The target is an HTH IS21-type domain-containing protein from Bacillales.

Target sequence: MEKLQLFVKVHQLKDQGFKVAAIVRKLSISRNTVYKYLGMTFEEASEWVIASQSRTKKLDAYHNLILGWL

Starting antibody Fv, with each chain numbered sequentially (H: marks heavy-chain residues and L: light-chain residues, while target residues have no prefix): VH: QVQLQQPGTDLVKPGASVKLSCKASGYNIINSKMHWVKQRPGQGLEWIGNIYPRYDFINQNEKFKNKATLTVDKSSSTAYMHLSSLTSEDSAVYYCAIQLGLALYWGQGTTLTVSS VL: DIVMTQSQKFMSTSVGDRVSVTCKASQNIGTILAWYQQKPGQSPKALIYSASNRASGVPDRFTGSGSGTDFTLTISDVQSEDLTEYFCEQRYGGISTFGGGTKLEIK

Backbone model:
Amino acid sequence: MEKLQLFVKVHQLKDQGFKVAAIVRKLSISRNTVYKYLGMTFEEASEWVIASQSRTKKLDAYHNLILGWL
Amino acid sequence: QVQLQQPGTDLVKPGASVKLSCKASGYNIINSKMHWVKQRPGQGLEWIGNIYPRYDFINQNEKFKNKATLTVDKSSSTAYMHLSSLTSEDSAVYYCAIQLGLALYWGQGTTLTVSS
Amino acid sequence: DIVMTQSQKFMSTSVGDRVSVTCKASQNIGTILAWYQQKPGQSPKALIYSASNRASGVPDRFTGSGSGTDFTLTISDVQSEDLTEYFCEQRYGGISTFGGGTKLEIK
Repeated sequence: MEKLQLFVKVHQLKDQGFKVAAIVRKLSISRNTVYKYLGMTFEEASEWVIASQSRTKKLDAYHNLILGWL
Repeated sequence: QVQLQQPGTDLVKPGASVKLSCKASGYNIINSKMHWVKQRPGQGLEWIGNIYPRYDFINQNEKFKNKATLTVDKSSSTAYMHLSSLTSEDSAVYYCAIQLGLALYWGQGTTLTVSS
Repeated sequence: DIVMTQSQKFMSTSVGDRVSVTCKASQNIGTILAWYQQKPGQSPKALIYSASNRASGVPDRFTGSGSGTDFTLTISDVQSEDLTEYFCEQRYGGISTFGGGTKLEIK
């Protein structure tokens, strides 16, 4: 969720005419992250965020189950 | 309704360059990525790259960085791929494909023949 | 580079059967995988995006499954027009690669 909000802000600032260096400073994110987001559509960013969250939640669920048995 | 118009064939000599076109009729392409894909006869699909017209942002297969140059003319909704220093290895069908959402919708392809 | 491997280049099947085409990614790509159908002399047609979502106009006998590194396209009740070639594609991180393809042939 925070990553998708950052993605939207990168696009909004770029649409307003801010250069990449200014976006880096204003949002305190890496130049590589700014370029990554400028190369993505909103649908792609949404898909990417969902895929990352699902993987993390699966690992957390297995971890908690194992701990509960100990 | 998006239709992609590609020339059917092009014949060029080794060492020359060619600029392949892909026109998206009935669609403003500014928010849609245009992809380019190579397919040699009897072979699989090889992704060359894409261009995101809103920011003129290019994602490209490193293999093609010195071979292919991607551009777009936003006013005509036309994407271009320039291929340089042509050899027989460049003889292939070249598809453009427009990304609508997360799915690709393909043109009919241009058959490029590089021959003396 | 993320390598996409379709280990079976050819698969034999019969009309009415159920067949599964597999695709393996060299690293975790979540669900950022698509499937395409290509008939001889034609351009590819989108079947599946995001591993499991059917593209518009695709019959429900085509289903996609998997996540991470292992993905499957399943064709239930195979039709004669399905006896053609299938490719997987990943677009994780903005760079795309295709699998080598799997041709379905009549048994």

Every structure and every effect on binding described here is computed by a predictive model rather than measured.

## Mutant 1: H:Y52H and L:I32T

The predicted outcome of H:Y52H with L:I32T is a greatly destabilized complex with the target. In the starting design, which is the first baseline, H:Y52 of CDR-H2 lies against the loop residues M40 and T41, and L:I32 of CDR-L1 rests on E47, W48 and A51 of the following helix. Both replacements are smaller and more polar, so a loss of nonpolar surface is a plausible cause. However, the model cannot place this mutant reliably, and the effects of the edits cannot be separated. Neither is kept.

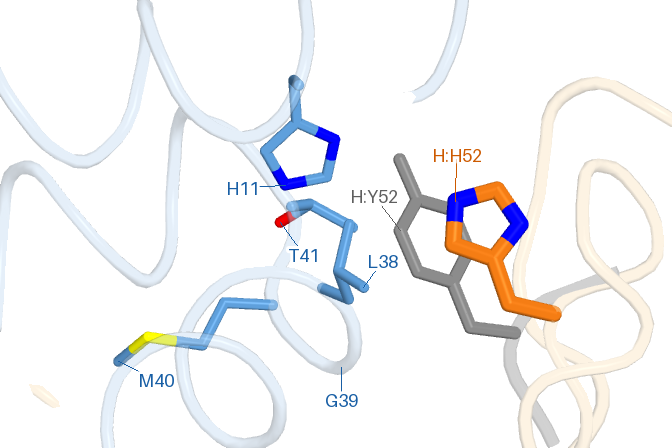
H:Y52H near target residues M40 and T41, with the old side chain in gray, the new one in orange and the target's residues in blue. Only one of the repeated predictions is pictured each time, with dashes for its possible hydrogen bonds; the text goes by what most predictions agree on, which may be fewer bonds.

## Mutant 2: L:S50Q

Where L:S50Q is made, the binder's predicted affinity falls. In the baseline, the hydroxyl of L:S50 in CDR-L2 forms a hydrogen bond with E47. Glutamine can also donate hydrogen bonds, but here it only grazes E47. Its longer side chain probably puts the donor at an unsuitable distance from the carboxylate. Serine stays.

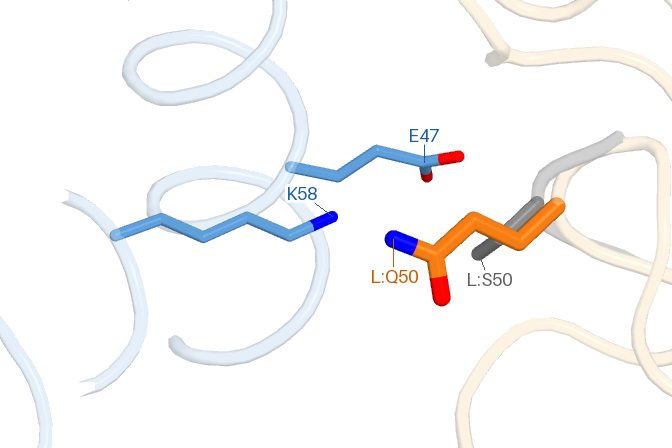
L:S50Q with target residues E47 and K58.

## Mutant 3: H:R54G

As far as binding the target goes, H:R54G is predicted to be highly detrimental. H:R54, in CDR-H2, forms a salt bridge with D15. Glycine has no side chain to offer and makes no lasting contact with the target. The size of the loss suggests that this charge pair is an important anchor, although the added flexibility of glycine may also loosen the loop. The edit is discarded.

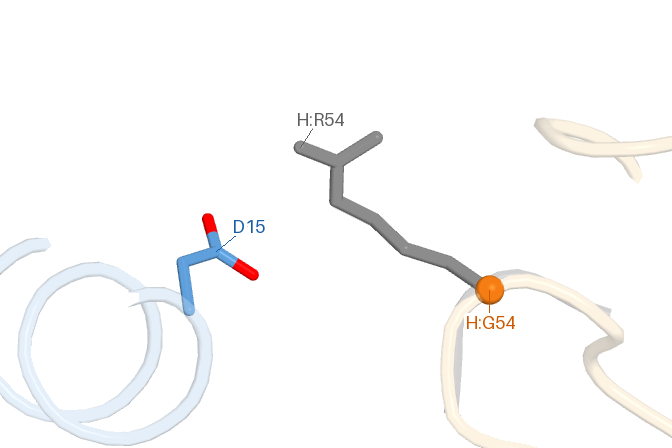
H:R54G with target residue D15.

## Mutant 4: H:R54N and L:S50R

The modelled interaction between the target and the H:R54N, L:S50R mutant suffers badly. Asparagine lacks the charge and reach with which H:R54 pairs with D15. Arginine at L:50 might seem a natural partner for E47, but it is far longer than the serine that bonds there. No trustworthy pose emerges, so the new contacts are unknown. Both positions proved sensitive on their own, and either edit could be responsible. The baseline is unchanged.

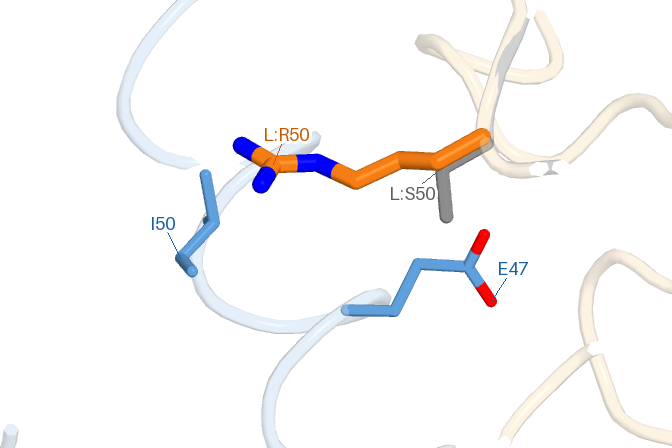
L:S50R with target residues E47 and I50, the mutant being laid onto the earlier design's pose.

## Mutant 5: H:Y55H

Modelled against the target, mutant H:Y55H shows a loss in affinity. H:Y55, in CDR-H2, fits against the target's H11, K14, D15 and L38, and forms hydrogen bonds with D15 and with both the side chain and backbone of H11. Histidine retains a hydrogen bond to H11 and still leans on K14 and L38, but it loses D15, the backbone bond and the packing against H11. The site appears to need the full length of tyrosine, with a broad ring and a hydroxyl at its tip. Tyrosine is retained.

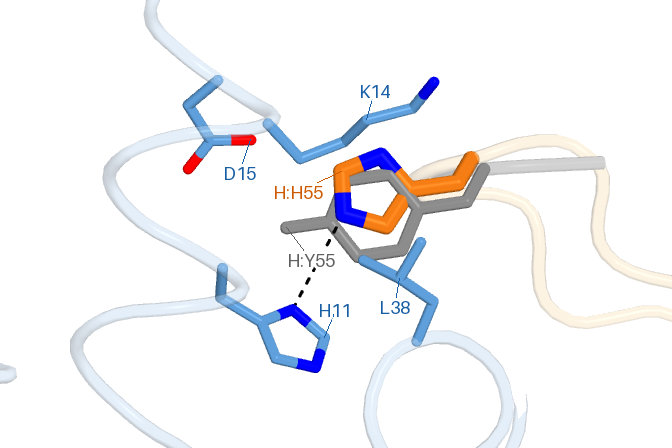
H:Y55H with target residues H11, K14, D15 and L38.

## Mutant 6: H:L102Y

The H:L102Y edit is predicted to destabilize the complex. H:L102, in CDR-H3, nestles against E43, E44 and E47. Although these residues are acidic, the methylene groups of glutamate offer a surface that an aliphatic side chain can cover. Tyrosine keeps E43 and E47 but loses E44, perhaps because a flat, rigid ring follows this surface less closely. The edit is not carried forward.

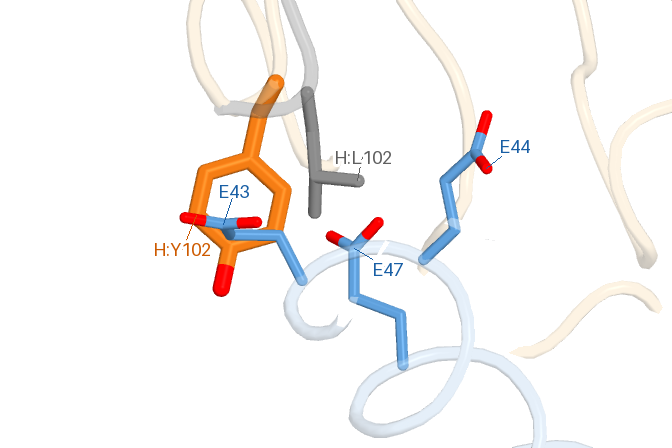
H:L102Y with target residues E43, E44 and E47.

## Mutant 7: H:L102T

With H:L102T in place, predicted affinity drops steeply. Like tyrosine, threonine touches E43 and E47 but gives up the contact that leucine makes with E44. The contacts alone do not explain why it fares worse than tyrosine, though a short, polar side chain presumably buries less surface. Since both a larger and a smaller residue lose ground, the fit seems to depend on shape. Leucine stays.

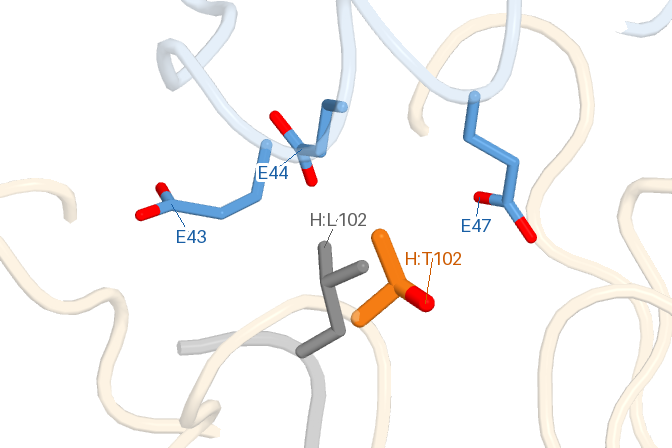
H:L102T with target residues E43, E44 and E47.

## Mutant 8: L:Y92W and L:G93L

For predicted binding to the target, L:Y92W together with L:G93L is beneficial. In the baseline CDR-L3, L:Y92 rests on W48, while L:G93 has no persistent contact. The larger ring of L:W92 keeps W48 and extends to A51 and R55, and L:L93 settles against K36, M40 and W48. The gain probably comes from covering more of the nonpolar patch around W48, but the share due to each edit is unknown. Both edits enter the new baseline.

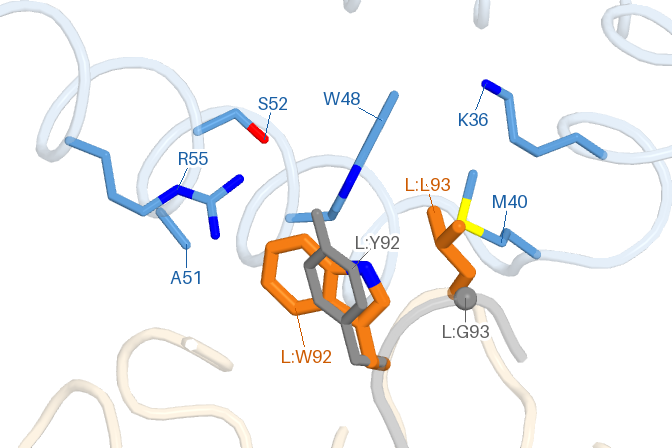
L:Y92W and L:G93L with target residues K36, M40, W48, A51 and R55.

## Mutant 9: L:I32L

The predicted interaction between the target and the L:I32L mutant benefits. Leucine lies against E47 and W48, just as isoleucine does in the baseline, and the differences appear elsewhere. L:T31 gains a hydrogen bond to E47, and L:R91 now packs against E44 and forms a salt bridge with it. Meanwhile, H:K33 stops packing against E44, and H:Y55 loses its bond to the backbone of H11. Moving the side-chain branch one carbon outward may let the neighboring light-chain residues sit closer to the acidic helix. This mutant becomes the baseline.

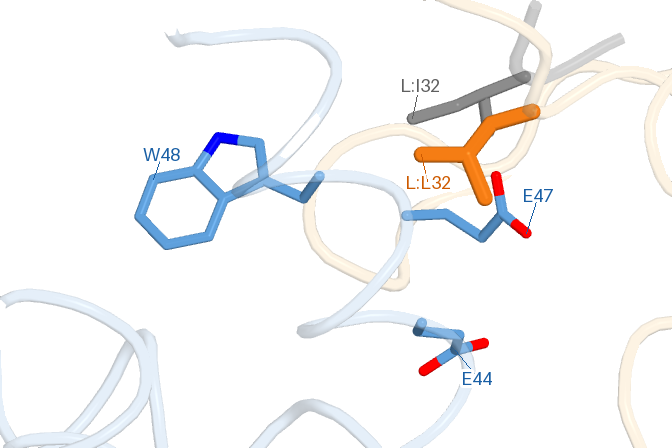
L:I32L with target residues E44, E47 and W48.

## Mutant 10: H:K33N

Mutant H:K33N shows a large loss in computed affinity. H:K33, in CDR-H1, donates a hydrogen bond to the backbone of G39, lies along T41 and forms a salt bridge with E44. Asparagine keeps the G39 bond, but it leaves T41 and offers E44 only a neutral hydrogen bond. H:L102 and L:R91 also stop packing against E44, and new packing by H:Q99 on E44, L:L32 on A51 and L:W92 on S52 does not compensate. Hydrogen bonding seems to be a poor substitute for the charge and length of lysine, which is retained.

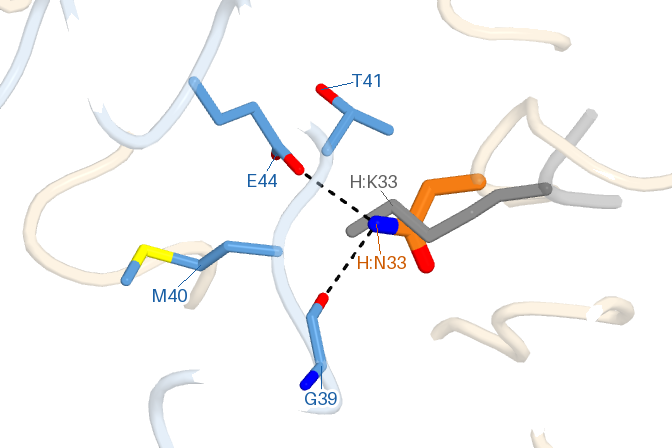
H:K33N with target residues G39, T41 and E44.

## Mutant 11: L:G94K

The computed outcome of L:G94K is a strongly destabilized complex. L:G94, in CDR-L3, only brushes G39, M40 and E44. A lysine here might be expected to pair with E44, yet it finds no stable partner on the target. L:R91 loses both its salt bridge and its packing with E44, and H:N59 loses a hydrogen bond to the backbone of G39, although H:K33 regains its packing on E44. Glycine probably provides clearance, or a backbone shape, that keeps its neighbors in position. The edit is discarded.

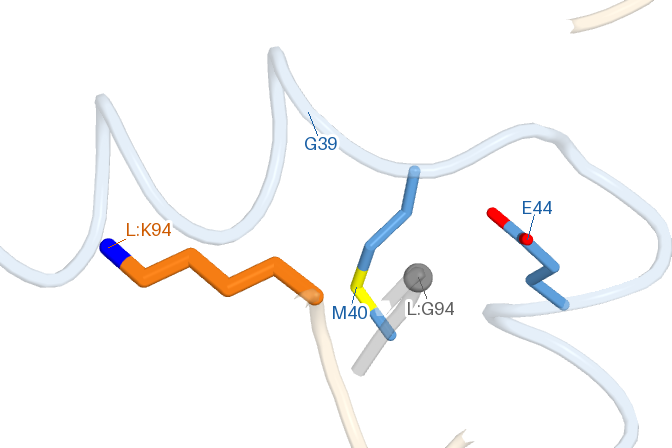
L:G94K with target residues G39, M40 and E44.

## Mutant 12: H:N59G

Where H:N59G is made, the binder's predicted affinity climbs. H:N59, in CDR-H2, forms a hydrogen bond with the backbone of G39, and glycine gives this up without making a steady contact of its own. Nearby in the same loop, however, H:D56 gains a salt bridge with K14. Removing the side chain may allow the loop to settle into a position where the new charge pair outweighs the lost bond. The edit is carried into the baseline.

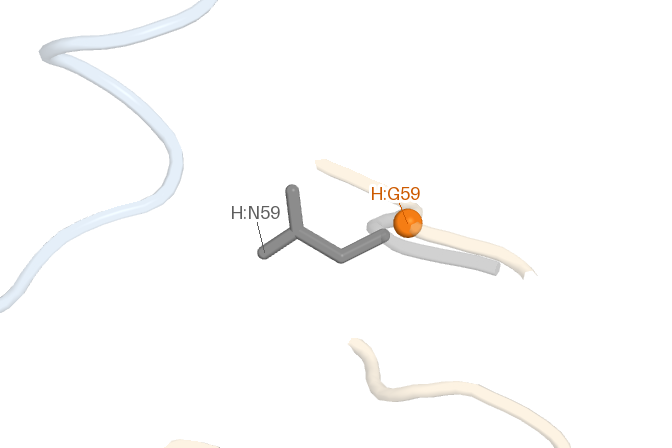
H:N59G, with the old binder laid onto the new pose and no target residue close enough to be drawn.

## Mutant 13: H:K33I

As far as predicted binding goes, H:K33I is severely detrimental. Isoleucine keeps the contact with T41 and adds one with M40, but it can form neither the hydrogen bond to G39 nor the salt bridge to E44. The light chain is affected too: L:S50 loses its bond to E47, L:R91 its packing on E44 and L:L93 its packing on K36. Asparagine preserves hydrogen bonding and isoleucine preserves packing, yet both fare poorly, which points to the positive charge as a key feature. Lysine stays.

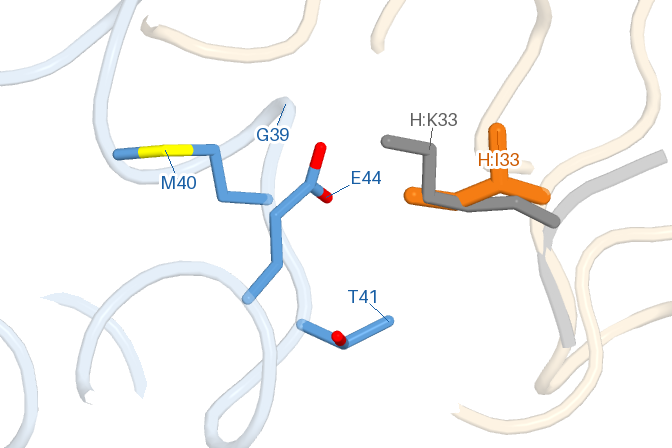
H:K33I with target residues G39, M40, T41 and E44.

## Mutant 14: L:W92Y and L:L93V

The modelled interaction between the target and the L:W92Y, L:L93V mutant suffers. Tyrosine at L:92 keeps W48 but no longer reaches A51, and valine at L:93 keeps K36 and W48 but falls short of M40. The salt bridge from H:D56 to K14 and the packing of L:R91 on E44 also disappear. This is consistent with the patch around W48 favoring large side chains, though again the edits are not tested separately. The baseline keeps tryptophan and leucine.

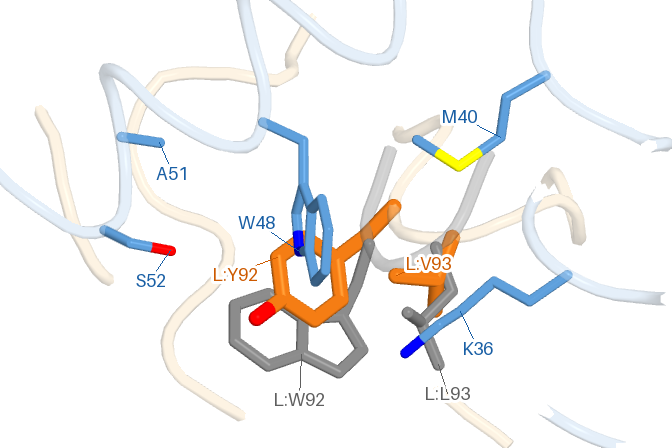
L:W92Y and L:L93V with target residues K36, M40, W48 and A51.

## Mutant 15: L:L32V and L:S50N

Modelled against the target, the mutant carrying L:L32V and L:S50N shows a marked loss in affinity. Whereas L:L32 covers E47 and W48, the shorter valine only skims E47. Asparagine at L:50 lies against E47 without forming the hydrogen bond that serine makes, and L:R91 stops packing on E44. Either edit, or both, could account for the loss, since each loosens a contact with the same helix. Neither is kept.

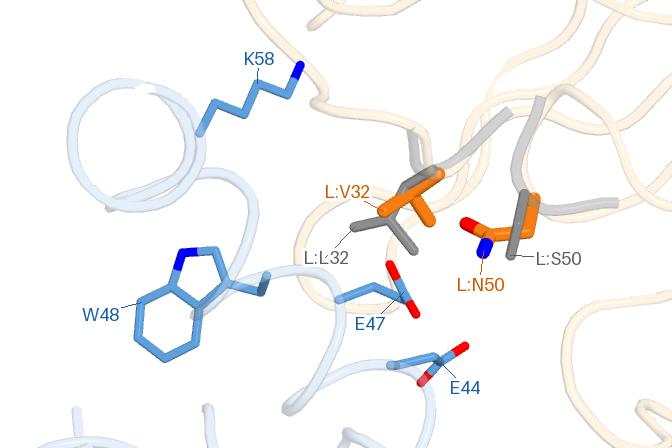
L:L32V and L:S50N with target residues E44, E47 and W48.

## Mutant 16: H:Q99H

The H:Q99H edit is predicted to destabilize the complex substantially. H:Q99, in CDR-H3, forms a hydrogen bond with E44, which histidine scarcely reaches. The contacts of H:L102 with E44, L:T31 with E47 and H:D56 with K14 are lost as well. In exchange, H:K33 packs on E44, L:L32 packs on A51 and L:R91 forms a salt bridge with E47, but these gains are not enough. A rigid imidazole probably cannot position a donor as the flexible glutamine does. Glutamine is retained.

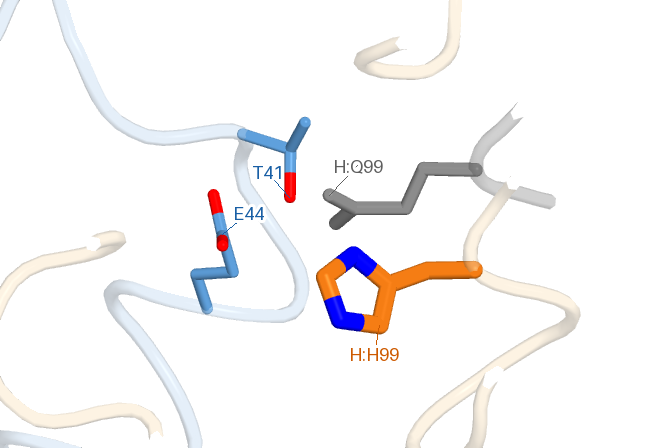
H:Q99H with target residues T41 and E44.

## What the target favors

The best design is mutant 12, which carries L:Y92W, L:G93L, L:I32L and H:N59G. Its interface is modelled with confidence, and it is predicted to bind far better than the starting design.

Final sequence: VH: QVQLQQPGTDLVKPGASVKLSCKASGYNIINSKMHWVKQRPGQGLEWIGNIYPRYDFIGQNEKFKNKATLTVDKSSSTAYMHLSSLTSEDSAVYYCAIQLGLALYWGQGTTLTVSS VL: DIVMTQSQKFMSTSVGDRVSVTCKASQNIGTLLAWYQQKPGQSPKALIYSASNRASGVPDRFTGSGSGTDFTLTISDVQSEDLTEYFCEQRWLGISTFGGGTKLEIK

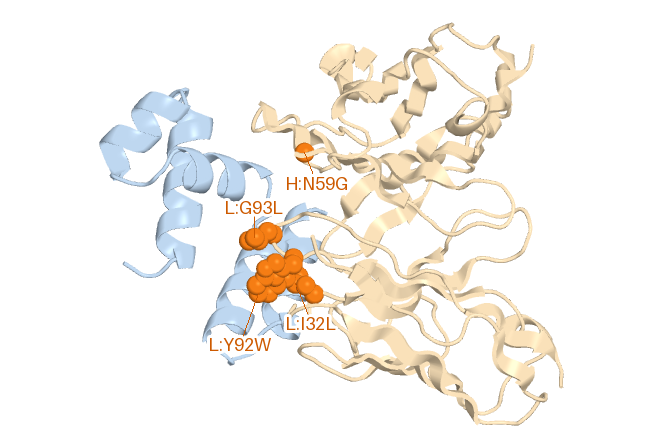
The final complex, with the target in pale blue, the binder in pale orange and the side chains that differ from the start as orange spheres.

Around the acidic E43, E44 and E47, the predictions favor positive charges and well-placed hydrogen-bond donors. E44 pairs with H:K33 and L:R91 and accepts a bond from H:Q99, while E47 takes the short hydroxyl side chains of L:S50 and L:T31. Leucine at H:102 suits the aliphatic parts of E43 and E44.

Around W48, they favor large nonpolar side chains: tryptophan at L:92 and leucine at L:93 and L:32. At the other end of the site, they favor arginine at H:54 for D15, aspartate at H:56 for K14, and tyrosine at H:55 for the surface formed by H11, K14, D15 and L38. H:Y52 and H:F57 add aromatic contacts with T41 and with Y35, L38 and G39, though neither is tested alone.

The predictions argue against removing the charge at H:33 or H:54, replacing H:Y55 or H:Q99 with histidine, lengthening L:S50, or shrinking the side chains around W48. They also prefer glycine to asparagine at H:59 and to lysine at L:94, where having no side chain appears to help neighboring residues reach their partners on the target.